The target is a DUF6922 domain-containing protein from the Patescibacteria group.

Target sequence: MKIPKSLHRYFWDVNVKKLDPKEKPYFVISRLLDKGNEKAVRWIKDNYRQEQIKDTFRNIMDFSEKTGRFWSLILKIPEEEVKCLQPFYLKMRKTHWPY

Starting minibinder sequence: PEEKKRELYERLRRLLDRVLKIAAESGSGKLSKEEEREFDREFEEIFEAMDKVPGQNPFVVFKYFFIEEPKNEDEAKAFKHLRKLIFKYLFENN

Co-folded model of the target and the binder:
Amino acid sequence: MKIPKSLHRYFWDVNVKKLDPKEKPYFVISRLLDKGNEKAVRWIKDNYRQEQIKDTFRNIMDFSEKTGRFWSLILKIPEEEVKCLQPFYLKMRKTHWPY
Amino acid sequence: PEEKKRELYERLRRLLDRVLKIAAESGSGKLSKEEEREFDREFEEIFEAMDKVPGQNPFVVFKYFFIEEPKNEDEAKAFKHLRKLIFKYLFENN
């Protein structure tokens, strides 16, 4: 599996030709679901199991609140399992509650 | 330009708002099959238009739209239906 050239623009900070999506699934999934368009989302759907996609939200804290809430709702992930939505991490991204 | 970018975001938001209202008022919380086809067509037209404008990302609109909580049971059913339609469009259309 290789990342399509049309999606390489979302990996501005790495050498995408050396990026193996099988070796770094959380990085690839998180980047494309956070920053990508519908083609990126469909590529993720076609190349990863749905449970791998859900596990990304359980393990990666580096999502915006809006991204985490959206995918929690769409993929039916309980919010208490979504790492970026836990109060500690929301507070770290914003100086003060109740954002 | 920025005005075209904002216009497309507002167009998508209005589509989502209209679909939510229609589904909430339907009694079933769902669109008819004809209404679903019209939604899919307009949705695709907006996505194609956004793809031609640099920096456009329709998920910005989705992320802001789904922060809001339903006001009543009719709207809750409509939100559930709309999430299913979006999931189907993203994950079940090849």

Nothing here was measured in a lab: all structures and effects on binding are a model's predictions.

Suppose we change the binder's leucine 90 to tyrosine. Would it become a poorer binder? Yes, it is predicted to. In the starting design, our first parent sequence, Leu90 sits in helix 4 against the target's Val41. The variant has no reliable modelled placement, so we can only infer that the larger, more polar ring fits badly there.

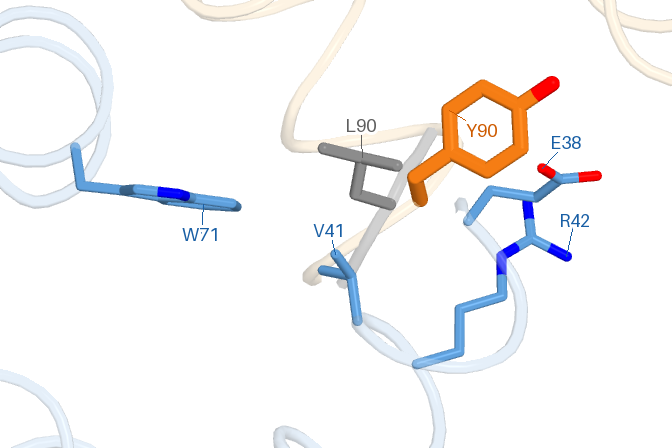
Leucine 90 to tyrosine, overlaid on the parent's pose, with the old side chain gray, the new one orange, and target residues Glu38, Val41, Arg42 and Trp71 blue. The close-ups each come from a single predicted structure, whose polar contacts are dashed; some don't hold up in repeat predictions, and the text doesn't count them.

What does changing phenylalanine 59 to isoleucine and lysine 63 to valine do to the strength of the complex? The model says it weakens it. Both positions lie in binder helix 3. Phe59 nestles among the target's Asn37, Glu38, Val41, Phe70 and Trp71, while Lys63 hydrogen-bonds to the target's Thr67 and Asp34 backbone. Shorter, branched side chains may fall short of these partners, but the variant's pose is uncertain and neither replacement can be blamed alone.

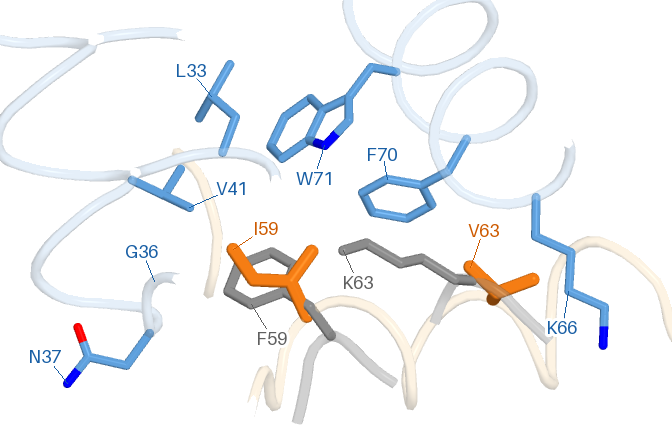
Phenylalanine 59 to isoleucine and lysine 63 to valine, with target residues including Val41, Lys66, Phe70 and Trp71.

Does changing lysine 63 to glutamate and tyrosine 89 to tryptophan strengthen or weaken the complex? It weakens the predicted complex. The first replacement reverses a charge near the target's Asp34. The second enlarges a helix 4 residue that rests against the target's Arg42 and hydrogen-bonds to it through the binder backbone. Either could be responsible, and there is no dependable structure to consult.

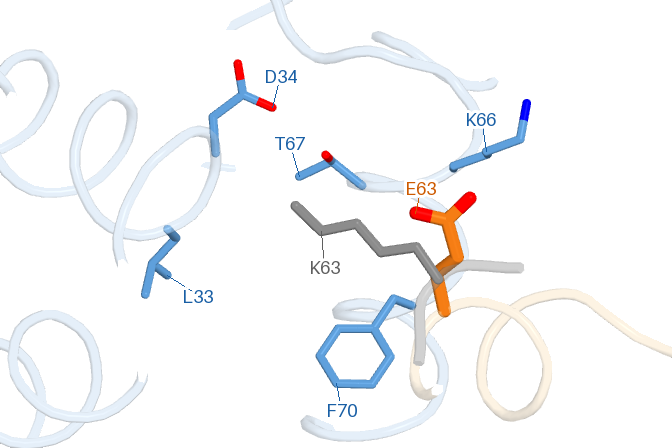
Lysine 63 to glutamate, overlaid on the parent's pose, near target residues Leu33, Asp34 and Thr67.

Does the phenylalanine 87 to methionine variant bind less well than the parent sequence? Yes, less well, according to the model. Phe87, in binder helix 4, leans on the target's Ile74. A flexible chain may cover that hydrophobic surface less effectively than a ring, though the variant cannot be placed with confidence.

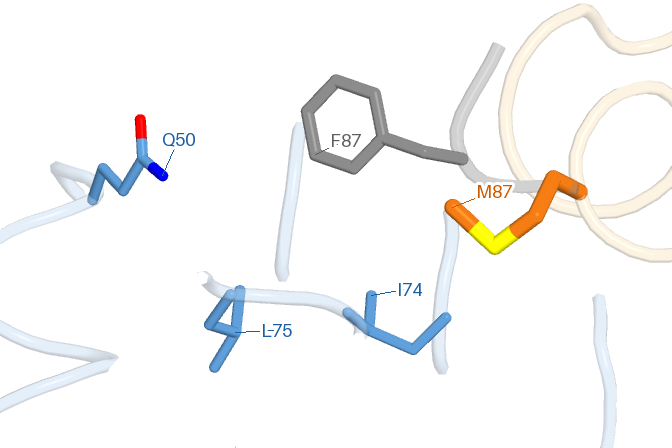
Phenylalanine 87 to methionine, with target residues Gln50, Ile74 and Leu75.

Suppose we change isoleucine 86 to tyrosine. Would binding suffer? Yes, it is expected to. Ile86, also in binder helix 4, only grazes the target's Ile74. That marginal contact does not explain the loss, and the tyrosine's position is unresolved.

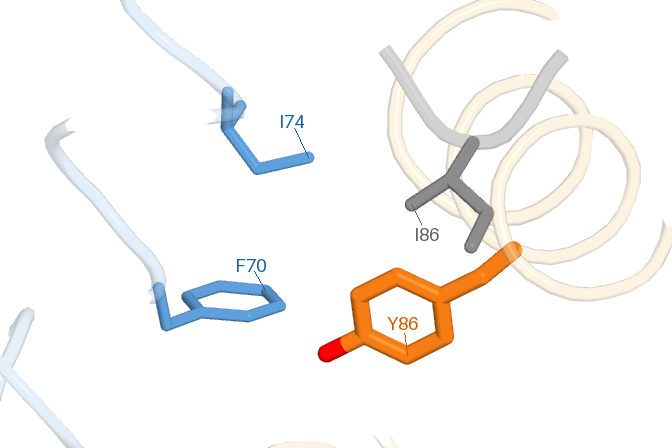
Isoleucine 86 to tyrosine, with target residues Phe70 and Ile74.

What does changing tyrosine 64 to aspartate and phenylalanine 87 to tyrosine do to the complex? It greatly strengthens it in the prediction. In binder helix 3, Tyr64 merely rests against the target's Lys66, whereas the negatively charged Asp64 forms a salt bridge with it. The binder's Tyr87 keeps the ring contact with the target's Ile74. Charge pairing is a plausible source of the gain, but neither replacement is tested alone. Both enter the parent sequence.

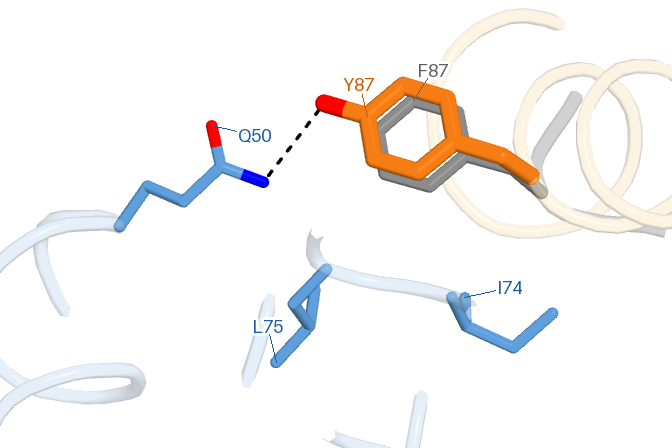
Phenylalanine 87 to tyrosine, with target residues Gln50, Ile74 and Leu75.

Does changing lysine 63 to methionine and lysine 80 to glutamate strengthen or weaken the complex? The computed complex is weaker. Met63 still lies against the target's Lys66, Thr67 and Phe70, but lacks lysine's hydrogen bonds, which in this parent reach the target's Thr67 and the backbone of Leu33 and Asp34. Binder position 80, in helix 4, makes no lasting target contact with either side chain.

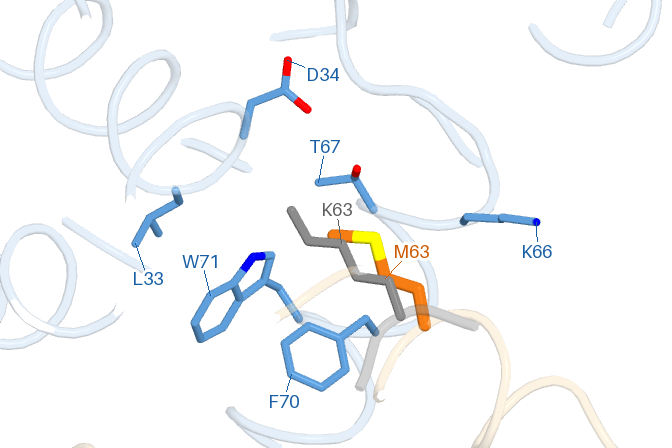
Lysine 63 to methionine, near target residues Leu33, Asp34, Thr67 and Phe70.

Does a variant with only lysine 63 to methionine bind less well than the parent sequence? Yes, predicted binding falls again. The same hydrogen bonds vanish, as does one from the binder's loop residue Asn57 to the target's Gly36 backbone. Methionine mimics lysine's greasy stem, so the missing amino group is the likely cause.

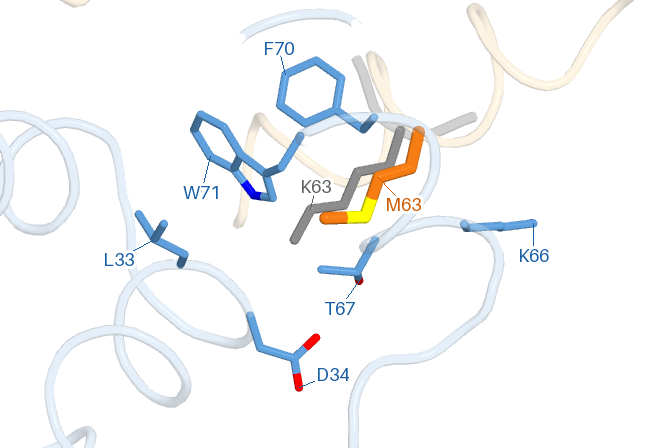
Lysine 63 to methionine, near target residues Leu33, Asp34, Lys66 and Thr67.

Suppose we change phenylalanine 59 to glycine. Would that make a poorer binder? Yes, a far poorer one in the model, which finds no convincing pose. Glycine has no side chain to fill the space by the target's Val41, Phe70 and Trp71, and it may also loosen binder helix 3.

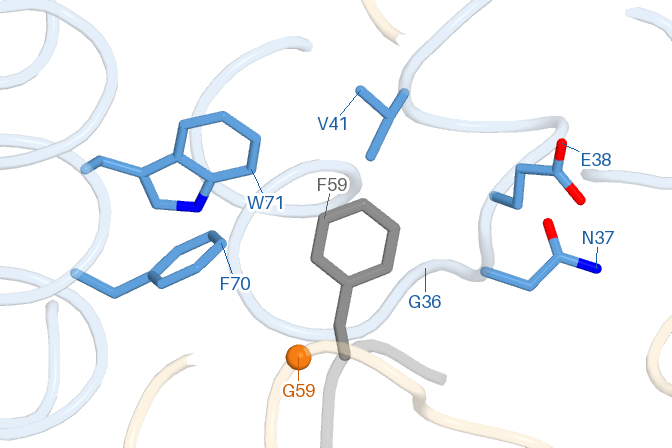
Phenylalanine 59 to glycine, near target residues Val41, Phe70 and Trp71.

What does phenylalanine 59 to tyrosine do to the strength of the complex? It is predicted to weaken it sharply. Tyr59 still touches the target's Val41 and Phe70 but loses Asn37, Glu38 and Trp71. New polar contacts from Asp51, in binder helix 2, do not make up for the change. The site seems to tolerate an added hydroxyl poorly.

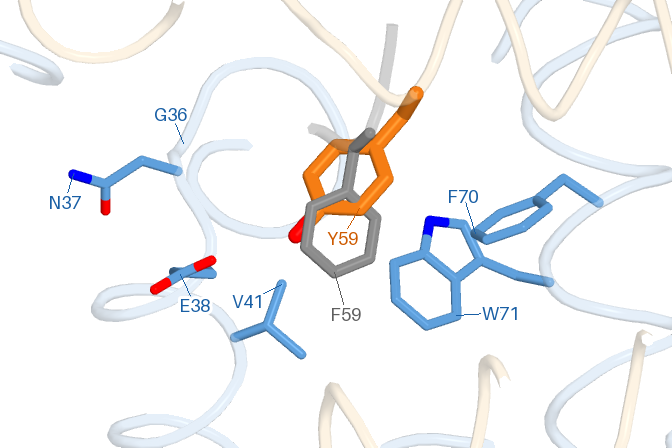
Phenylalanine 59 to tyrosine, near target residues Asn37, Glu38, Val41, Phe70 and Trp71.

Does phenylalanine 62 to leucine strengthen or weaken the complex? It strengthens the modelled complex by a wide margin. Either side chain at this helix 3 position touches the target's Phe70. Elsewhere, the binder's Phe66 now meets the target's Leu73, and its Arg83 meets the target's Lys76 despite their like charges, while its Asp51 loses a salt bridge to the target's Lys39. The smaller leucine may let its neighbours settle better, though these mixed shifts do not fully explain the gain. Leu62 joins the parent sequence.

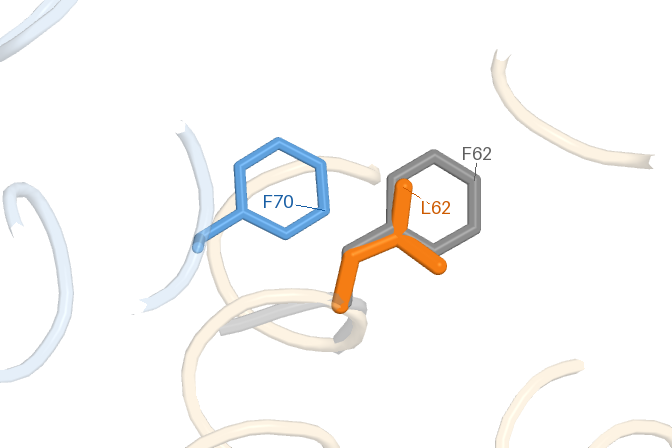
Phenylalanine 62 to leucine, with target residue Phe70.

Does the variant with lysine 63 to glutamine and isoleucine 67 to serine bind less well than the parent sequence? Yes, much less well, by prediction. Gln63 touches the target's Lys66 and Phe70 but makes none of lysine's hydrogen bonds. A turn along helix 3, Ile67 spans the target's Glu65, Lys66 and Arg69, whereas the small Ser67 reaches only Lys66. Both losses could contribute.

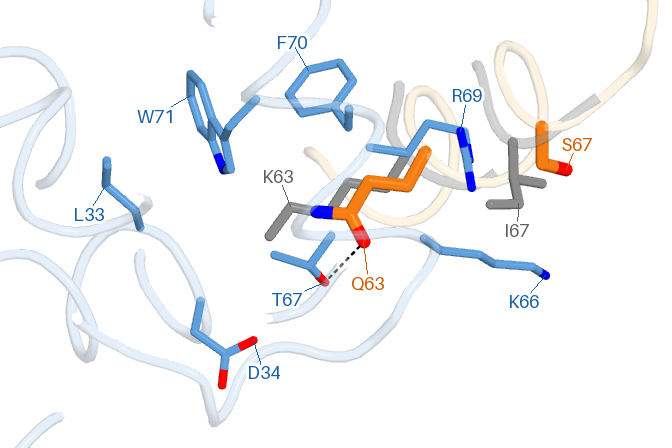
Lysine 63 to glutamine and isoleucine 67 to serine, near target residues Asp34, Lys66, Arg69 and Phe70.

Suppose we change phenylalanine 59 to tyrosine with the binder's Leu62 in place. Would binding be poorer? Yes, far poorer in the computation. This time tyrosine keeps all of phenylalanine's target neighbours, but the binder's Lys63 loses its hydrogen bond to the target's Leu33 backbone. Touching the same residues need not mean fitting equally well: a hydroxyl may be costly to bury in this largely hydrophobic spot.

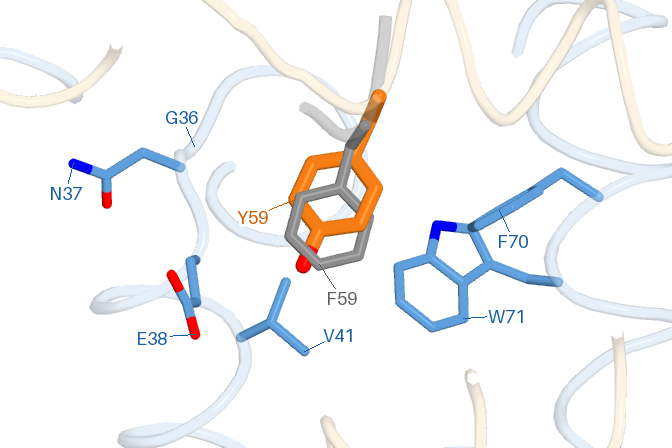
Phenylalanine 59 to tyrosine, near target residues Asn37, Val41, Phe70 and Trp71.

What does tyrosine 87 to threonine do to the complex? It lowers its predicted strength. In the current parent, Tyr87 both rests on the target's Ile74 and hydrogen-bonds to its Gln50. Threonine also carries a hydroxyl but appears too short, since it misses Gln50 and only brushes Ile74.

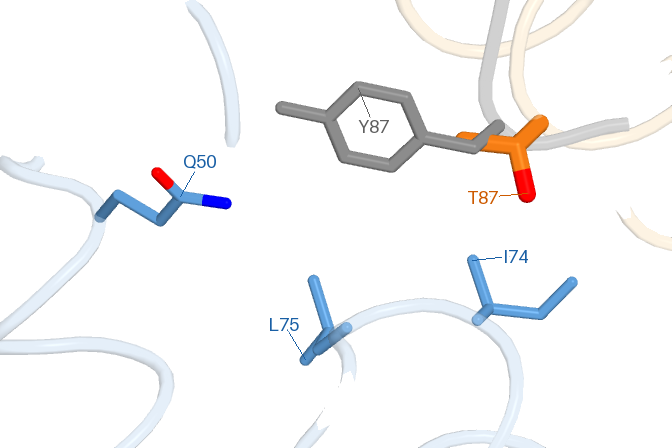
Tyrosine 87 to threonine, with target residues Gln50, Ile74 and Leu75.

Does phenylalanine 91 to glutamine strengthen or weaken the complex? It is expected to weaken it severely. Phe91, in binder helix 4, lies against the target's Lys45, Trp71 and Leu75. A polar amide is probably a poor match for that mostly nonpolar surface, although the variant yields no trustworthy pose.

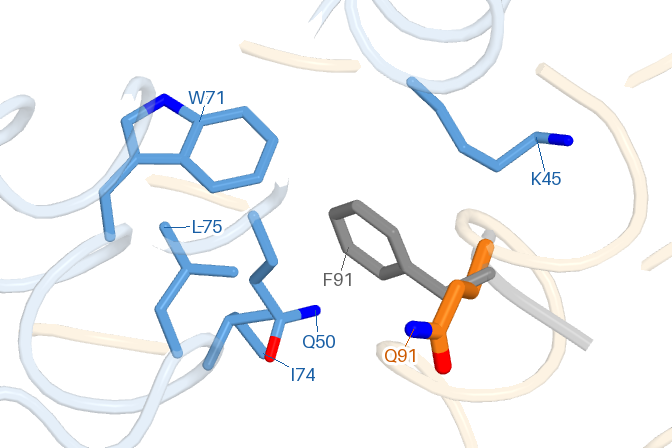
Phenylalanine 91 to glutamine, overlaid on the parent's pose, near target residues Lys45, Trp71 and Leu75.

Does the lysine 63 to isoleucine variant bind less well than the parent sequence? Yes, its computed binding is far weaker. Isoleucine stays in contact with the target's Lys66 and Phe70, but its side chain cannot form hydrogen bonds. The binder's Asn57 also lets go of the target's Lys35 and Gly36 backbone, suggesting that Lys63 helps steady the neighbouring polar contacts.

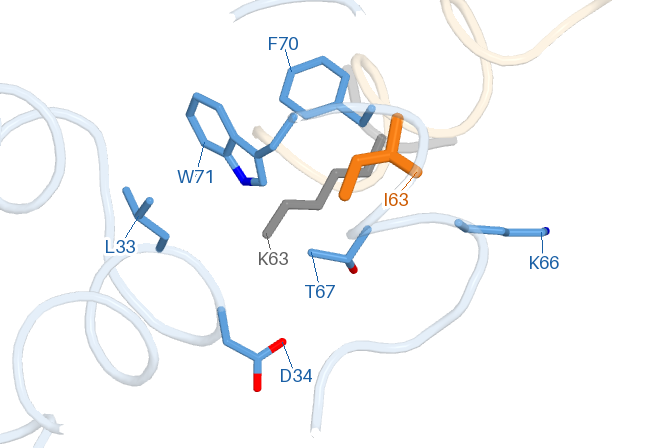
Lysine 63 to isoleucine, near target residues Leu33, Asp34, Lys66 and Phe70.

Suppose we change phenylalanine 43 to leucine. Would that make a poorer binder? No, the model predicts a better one. Neither side chain at this helix 2 position keeps contact with the target, so the effect is presumably indirect, perhaps through the binder's own packing. The binder's Asp51 regains its salt bridge to the target's Lys39, and its Ile67 and Tyr87 reach the target's Phe70 and Leu75, respectively, while some other contacts lapse. Leu43 is carried into the parent sequence.

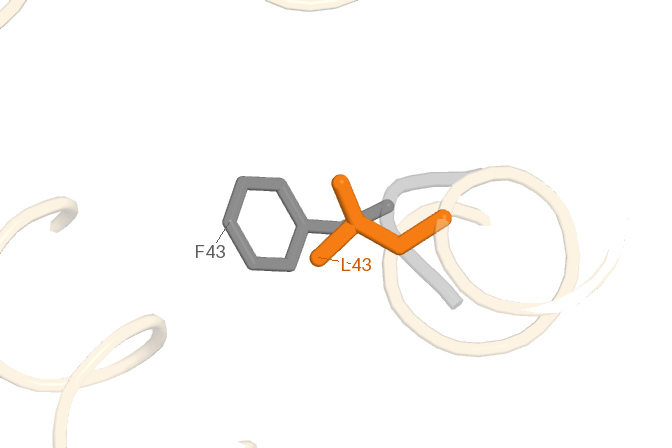
Phenylalanine 43 to leucine, with no target residue close enough to draw.

What does lysine 63 to methionine do to the complex in this new parent? It weakens it greatly in the model. Methionine again preserves the packing but gives up the hydrogen bonds to the target's Leu33, Asp34 and Thr67. The binder's Asn57 shifts from the target's Lys35 and Gly36 backbone to that of Asp34, which apparently does not compensate.

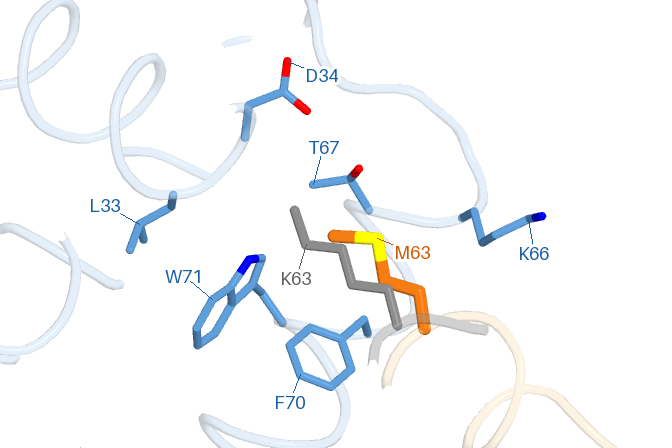
Lysine 63 to methionine, near target residues Leu33, Asp34, Thr67 and Phe70.

Does the tyrosine 87 to threonine variant of this parent bind less well? Yes, it is predicted to bind more weakly. Tyr87 here covers the target's Ile74 and Leu75 and hydrogen-bonds to its Gln50, while threonine manages only a glancing contact with Ile74. Lost reach is again the likely explanation.

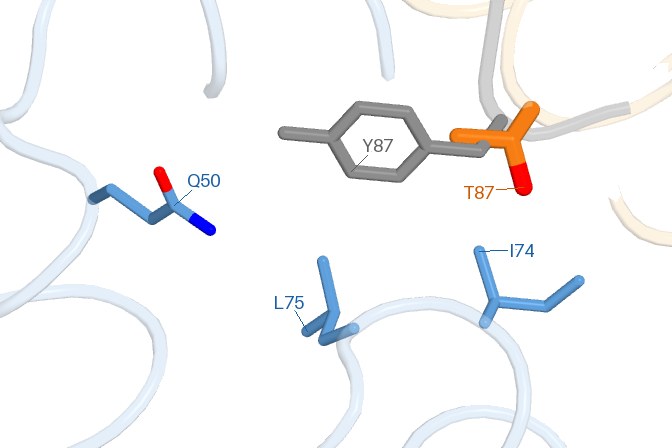
Tyrosine 87 to threonine, with target residues Gln50, Ile74 and Leu75.

The highest-ranked variant combines phenylalanine 43 to leucine, phenylalanine 62 to leucine, tyrosine 64 to aspartate and phenylalanine 87 to tyrosine. It is predicted to bind far better than the starting design, and its interface is modelled with confidence.

Final sequence: PEEKKRELYERLRRLLDRVLKIAAESGSGKLSKEEEREFDRELEEIFEAMDKVPGQNPFVVLKDFFIEEPKNEDEAKAFKHLRKLIYKYLFENN

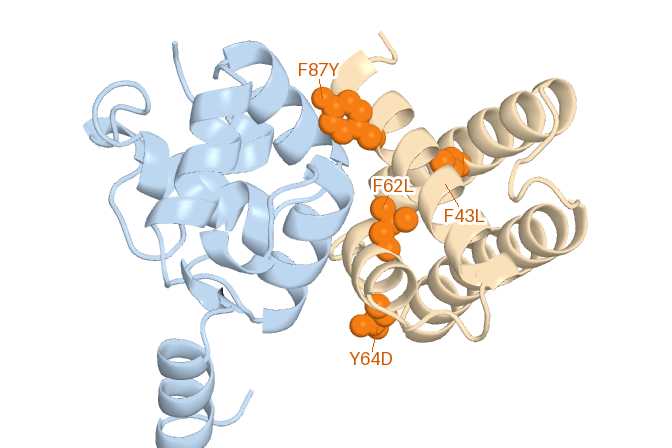
The whole final complex, with the target pale blue, the binder pale orange, and side chains that differ from the start as orange spheres.

For this target, the predictions favor a hydrophobic binder face laid over the target's Val41, Phe70, Trp71, Ile74 and Leu75. On the binder, that means phenylalanine at 59 and 91, leucine at 90, and leucine over phenylalanine at 62. Position 87 does best with an aromatic ring, and tyrosine there can also reach the target's Gln50. Away from the interface, leucine is preferred to phenylalanine at binder position 43.

Around that face, the predictions favor well-placed polar groups. The binder's Lys63 outperforms every replacement tried, apparently because it combines a long stem for packing with an amino group that bonds to the target's Thr67 and Leu33 and Asp34 backbone. In the best variant, the binder's Asn57 holds the adjoining target backbone, and its Asp64 and Asp51 pair with the target's Lys66 and Lys39, though their individual contributions are untested.

The predictions argue against removing the ring or adding a hydroxyl at binder position 59, giving up lysine at 63, introducing tyrosine at 86 or 90, trading the ring at 87 for methionine or threonine, and putting polar glutamine at 91.